Substitutions in a minibinder against a Lachnospiraceae helix-turn-helix protein

The target was a DNA-binding helix-turn-helix protein from Lachnospiraceae.

Target sequence: MEYPVLDAKATGARIKEIRKAYHIKVEEIARFMGFESDQAVYKWQRGDSLPTVDNLYALSRLFGTSVDDILRGSREKDESSSLPVYRDFYETKLAG

Starting binder sequence: DEELFREVEELRLPAPDQELARNLADLIREKRRRVRAGRGTKRVEGQIEVLTRILRRAVARAQQ

The two are predicted to dock like this:
Amino acid sequence: MEYPVLDAKATGARIKEIRKAYHIKVEEIARFMGFESDQAVYKWQRGDSLPTVDNLYALSRLFGTSVDDILRGSREKDESSSLPVYRDFYETKLAG
Amino acid sequence: DEELFREVEELRLPAPDQELARNLADLIREKRRRVRAGRGTKRVEGQIEVLTRILRRAVARAQQ
Repeated sequence: MEYPVLDAKATGARIKEIRKAYHIKVEEIARFMGFESDQAVYKWQRGDSLPTVDNLYALSRLFGTSVDDILRGSREKDESSSLPVYRDFYETKLAG
Repeated sequence: DEELFREVEELRLPAPDQELARNLADLIREKRRRVRAGRGTKRVEGQIEVLTRILRRAVARAQQ
């Protein structure tokens, strides 16, 4: 009964990487989120905790990226890539 | 803020900065909707302040 999970350390590293690339200060992230201190953002970057769904949405707006660009998890391990046809079928039905 | 948006466009800042400028414009529109509806604006004003500061730094960096 195993299913994909988020990788907190990898996700935190992505947040730090994006923040530095866009010249955003940790305190500015905390202020954008409405946090009273920087602690939660540092915890995210260290991988000690994951942002909530609401936090991820706000991060995507602040960074100008998608939530998928921020998240890292077991889906990056391509263990079941034997069914690419599912994607094409699903996307075709949604567009049609 | 109108001056900031004009500078972002004139300097042709990189795509991430232009996306932040679009997000800032969206937040300003959201603030206006809240004012019209008589709703609180404190959180959206804080977010506007943060994005404005980030974009002003990006403009200043591009002008060096």

All structures were generated by a model, and all effects on binding were predicted from them rather than measured.

Step 1. P16L with Q47F, made in the starting binder, was flagged for a large predicted loss of affinity. Binder Pro16 had rested against target Tyr22, while binder Gln47 had touched target Phe32 and hydrogen-bonded to its backbone. The variant could not be placed reliably on the target. A phenylalanine side chain cannot make that hydrogen bond, but either substitution could have been responsible. The starting binder remained the template, the best design so far.

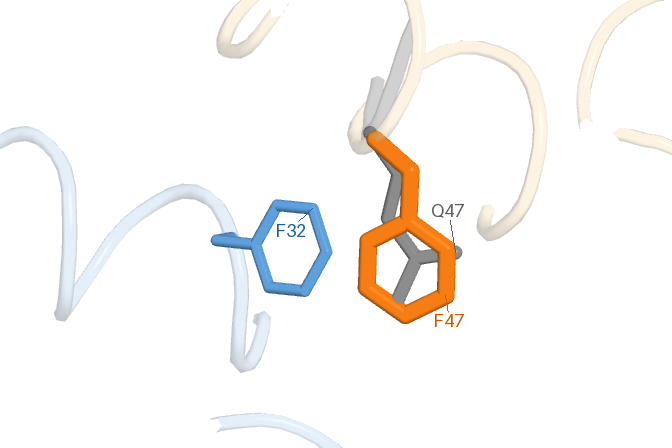
Q47F beside target Phe32, with the variant overlaid on the earlier pose, the old side chain gray, the new one orange and the target residue blue. Each close-up shows one of several predicted models, with close polar atoms joined by dashes; only those that persist from model to model count as bonds in the text.

Step 2. When G46A was applied to the template, predicted binding stayed about flat. Neither glycine nor alanine at this position in the binder's second helix kept up a contact with the target, and binder Arg43 lost its hydrogen bond to the backbone of target Met33. Alanine generally suits a helix better than glycine, but no benefit showed, and it was not kept.

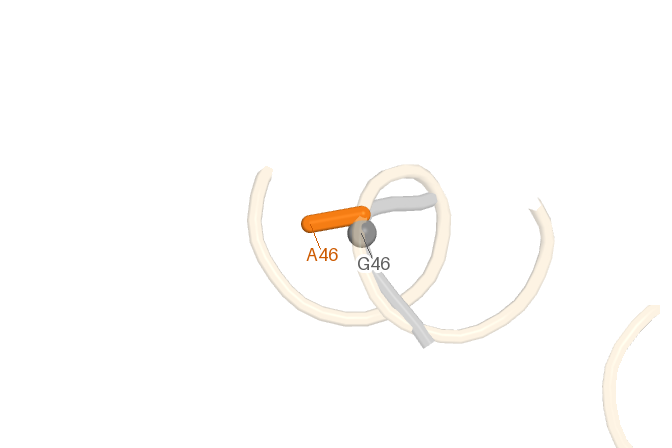
G46A, with the old binder overlaid on the new pose and no target residue near enough to draw.

Step 3. The predicted outcome of I54V for engagement of the target was an improvement. Valine, in the second helix, lay against target Ile24 just as isoleucine had. On the first helix, binder Asn23 added a hydrogen bond to the side chain of target Arg61. The smaller hydrophobic residue may have let the two helices settle more favorably. This variant became the template.

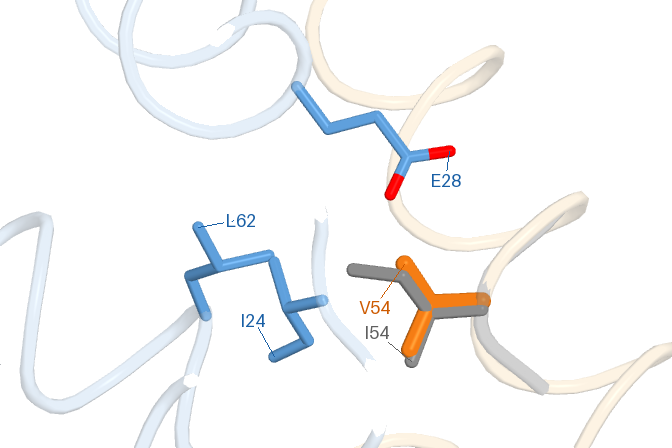
I54V with target Ile24, Glu28 and Leu62.

Step 4. D17L with G46A was flagged for a predicted gain in affinity. Binder position 17, in the first helix, had no stable target contact before or after, and position 46 only grazed target Arg31 in both forms. The pose shifted: binder Leu20 reached target Gly64, while binder Pro16 and Leu51 parted from target Tyr22 and Phe32, respectively. These contacts did not readily explain the gain. G46A alone had been neutral, which hinted at a role for Leu17, but that had been on a different template. Both substitutions were carried forward.

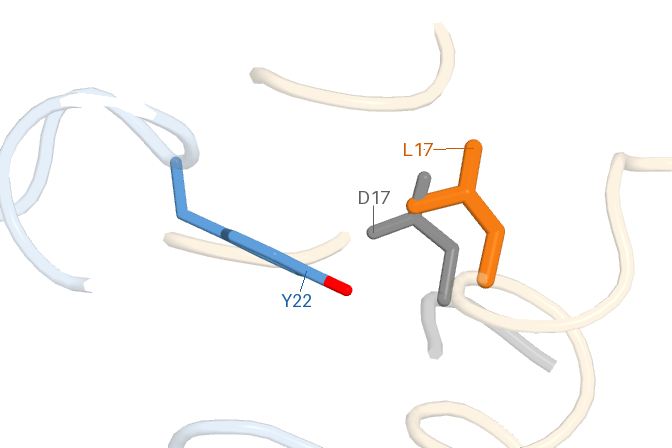
D17L with target Tyr22.

Step 5. When N23R and L27Y were applied, predicted binding went down sharply. Binder Asn23 had hydrogen-bonded to both the backbone and the side chain of target Arg61. Arginine bonded to the backbones of target Ser60 and Arg61, but gave up the side-chain bond and put two positive charges close together, a plausible cost. Binder Tyr27 touched target Phe32 as leucine had. Elsewhere, binder Leu51 regained target Phe32, binder Gln47 lost its hydrogen bond to that residue, and binder Leu20 left target Gly64. The two substitutions could not be judged separately, and neither was kept.

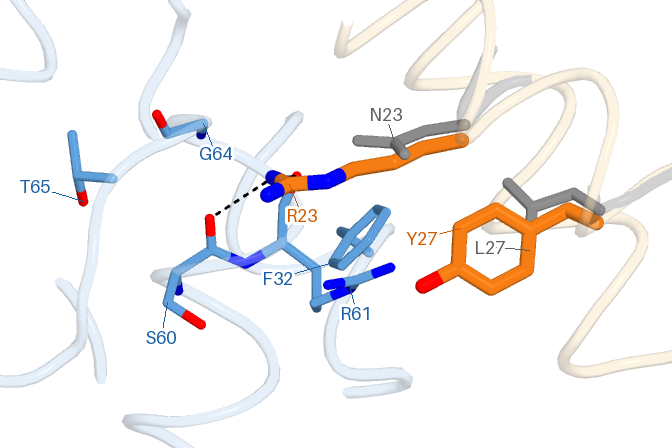
N23R and L27Y with target Phe32, Ser60, Arg61, Gly64 and Thr65.

Step 6. The computed outcome of P14E with L20M was improved engagement of the target. Binder position 14 made no lasting contact as either residue. Farther along the first helix, Leu20 had lain against target Phe63 and Gly64, whereas Met20 spanned target Tyr22 and Phe63. The pose moved, returning binder Pro16 to target Tyr22 and bringing binder Arg43 against target Gly34. Flexible methionine may have fitted the two aromatic rings better, although removing a proline from the helix could also have mattered. Both substitutions entered the template.

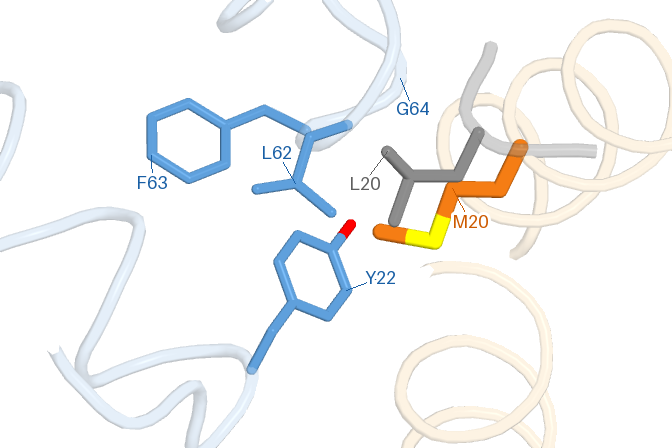
L20M with target Tyr22, Leu62, Phe63 and Gly64.

Step 7. E19Q with V35R was flagged as making little difference to predicted affinity. Binder Gln19 sat against target Gly64 as glutamate had, suggesting that this contact did not need a negative charge. Binder position 35, late in the first helix, had no regular target partner as valine or arginine. The template was unchanged.

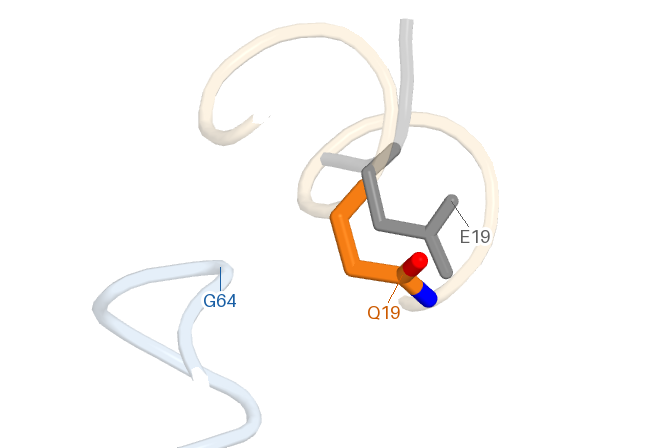
E19Q with target Gly64, the old binder overlaid on the new pose.

Step 8. When E19Q and R53S were applied, modelled binding stayed roughly level. Binder position 19 again kept its contact with target Gly64. Binder Arg53, in the second helix, had formed a salt bridge with target Glu28, which the short, neutral serine only brushed. That bridge appeared dispensable, perhaps because binder Arg57 also paired with the same glutamate. Neither substitution was adopted.

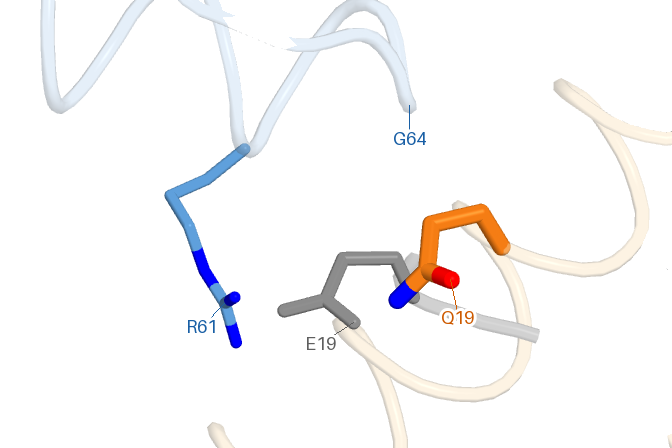
E19Q with target Arg61 and Gly64.

Step 9. The predicted outcome of L13I with N23K for target engagement was a large loss. Binder position 13 had no persistent target contact in either form. Binder Lys23 still lay against target Arg61 but made neither of asparagine's hydrogen bonds, and the salt bridge from binder Asp26 to that arginine disappeared too. Disruption of this polar cluster seemed the likelier cause, though a contribution from L13I could not be excluded. The template stood.

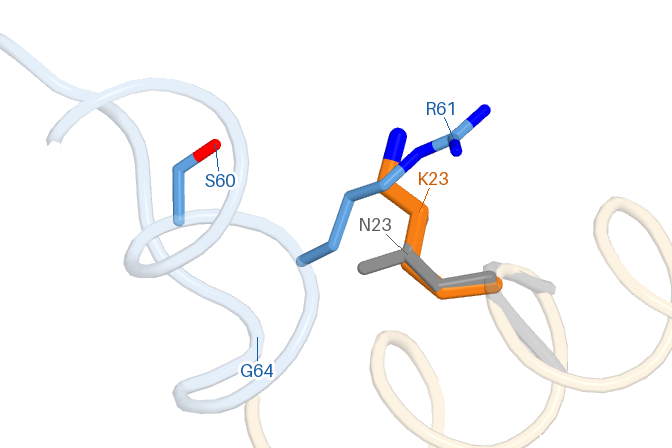
N23K with target Ser60, Arg61 and Gly64.

Step 10. D26Y with L51R was flagged for a large loss of computed affinity. Binder Asp26 had supplied the salt bridge to target Arg61, and binder Leu51, in the second helix, had nestled against target Leu62. No trustworthy pose emerged, so the new contacts were unknown. Removing the arginine's charge partner and putting a charge into a hydrophobic contact were both plausible causes. The pair was dropped.

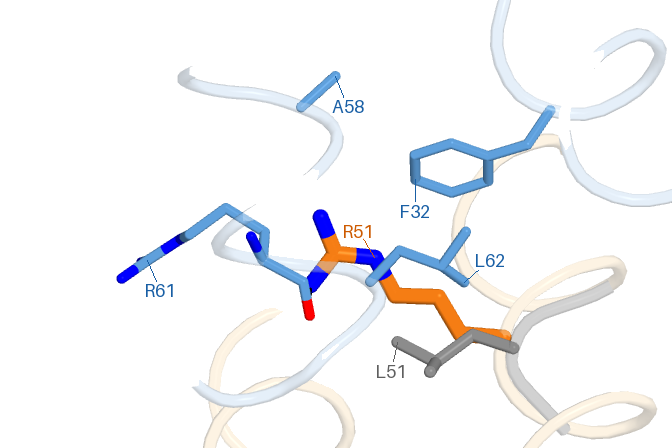
L51R with target Phe32, Ala58, Arg61 and Leu62.

Step 11. When V35R was applied alone, predicted binding stayed essentially flat. As in step 7, neither side chain held a contact with the target, so the added charge probably had little to attract or repel there. The template kept Val35.

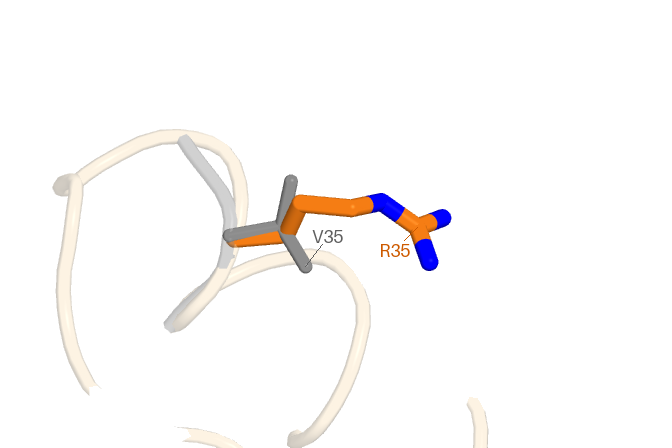
V35R, with no target residue near enough to draw.

Step 12. The modelled outcome of E45A with I48V was no appreciable change in target engagement. Both positions lay in the binder's second helix, without stable target contacts before or after their side chains were shortened. Binder Arg43 came away from target Gly34, apparently at little cost. Neither substitution was carried forward.

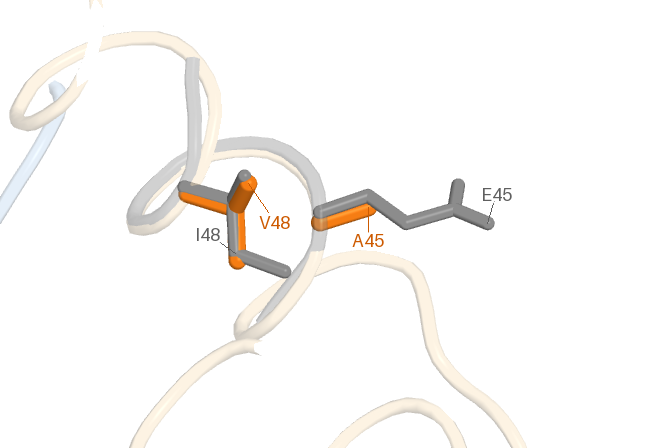
E45A and I48V, with no target residue close enough to show.

Step 13. N23L was flagged for a predicted loss of affinity. Leucine touched target Phe32 and Arg61, but its side chain could not replace asparagine's two hydrogen bonds to the arginine. Nearby contacts rearranged: binder Pro16 gained target Gly64, binder Met20 gained target Leu62, and binder Leu51 moved from target Leu62 to Phe32, which binder Leu27 no longer touched. This single substitution isolated position 23 and suggested that hydrophobic contact could not make up for its polar bonds. Arginine, lysine and leucine had all forfeited the bond to the side chain of target Arg61. Asn23 stayed in the template.

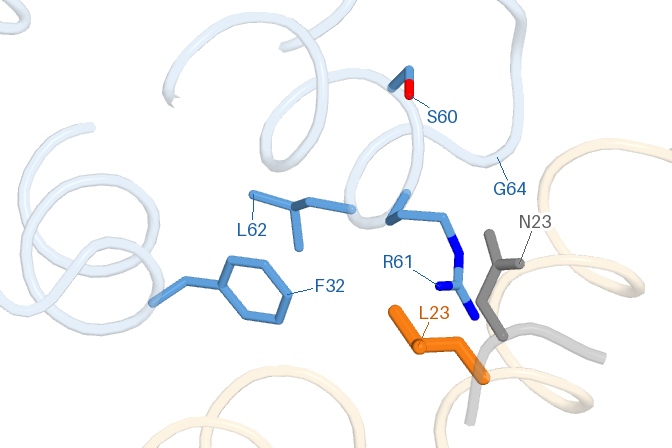
N23L with target Phe32, Ser60, Arg61, Leu62 and Gly64.

Step 14. When E19Q and R32E were applied, computed binding held about steady. Binder Gln19 once more preserved the contact with target Gly64. Binder position 32, in the first helix, had no consistent target partner with either charge, which probably explained why the reversal was tolerated. The template was left as it was.

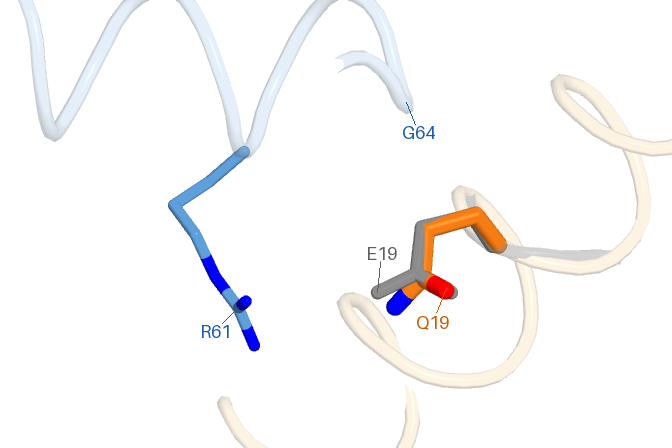
E19Q beside target Arg61 and Gly64.

Step 15. The predicted outcome of T41S for engagement of the target was essentially no change. This binder loop residue lost a methyl group and kept its hydroxyl, with no sustained target contact in either form. As in step 12, binder Arg43 left target Gly34 without an evident penalty. The substitution was not retained.

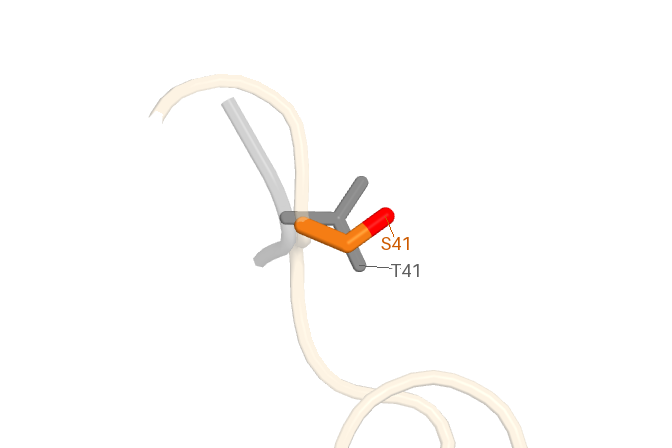
T41S, with the old binder overlaid on the new pose and no target residue near enough to draw.

Step 16. G40P was flagged as roughly neutral for predicted affinity. Neither residue made a lasting contact with the target. The loop between the binder's helices seemed to accept rigid proline in place of flexible glycine without benefiting from it, and the template kept Gly40.

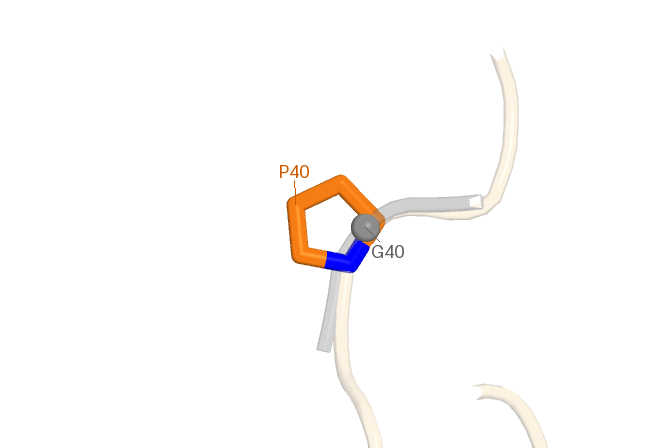
G40P, with no target residue close enough to show.

The best design overall was the template from step 6, carrying P14E, D17L, L20M, G46A and I54V. Its predicted binding was far better than that of the starting binder, and its interface was modelled with confidence.

Final binder sequence: DEELFREVEELRLEAPLQEMARNLADLIREKRRRVRAGRGTKRVEAQIEVLTRVLRRAVARAQQ

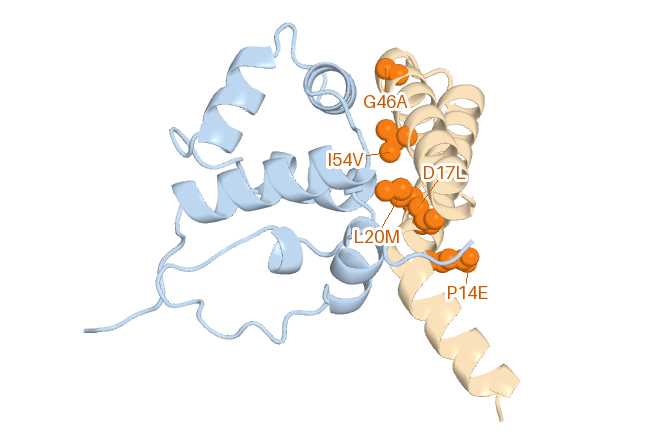
The whole final complex, with the target pale blue, the binder pale orange and the side chains that differ from the start as orange spheres.

On the binder's first helix, the predictions favored polar partners for target Arg61: a compact, neutral amide at Asn23 to make two hydrogen bonds, and an acid at Asp26 for the salt bridge. Nonpolar residues flanked them, with binder Pro16 on target Tyr22, binder Met20 across target Tyr22 and Phe63, and binder Leu27 on target Phe32. Met20, like binder Glu14, Leu17 and Ala46, arrived as half of a pair, so its individual value remained uncertain.

On the second helix, the favored design placed modest hydrophobic side chains against the target: Ala46 on target Arg31, Val50 on target Glu28, Arg31 and Phe32, Leu51 on target Leu62, and Val54 on target Ile24, where valine was preferred to isoleucine. Binder Arg43, Gln47 and Arg57 hydrogen-bonded to the backbones of target Met33, Phe32 and His23, respectively, and the binder's own Arg61 also bonded to that histidine. Opposite charges joined binder Glu49 to target Arg31, and binder Arg53 and Arg57 to target Glu28, although Arg53 appeared replaceable.

The predictions disfavored leucine at binder position 23. They strongly disfavored the pairs that put a positive charge there, replaced Pro16 and Gln47 with larger hydrophobic residues, or removed Asp26 while charging position 51. They were largely indifferent to glutamine at binder position 19 and to the substitutions tried at positions 32, 35, 40, 41, 45 and 48.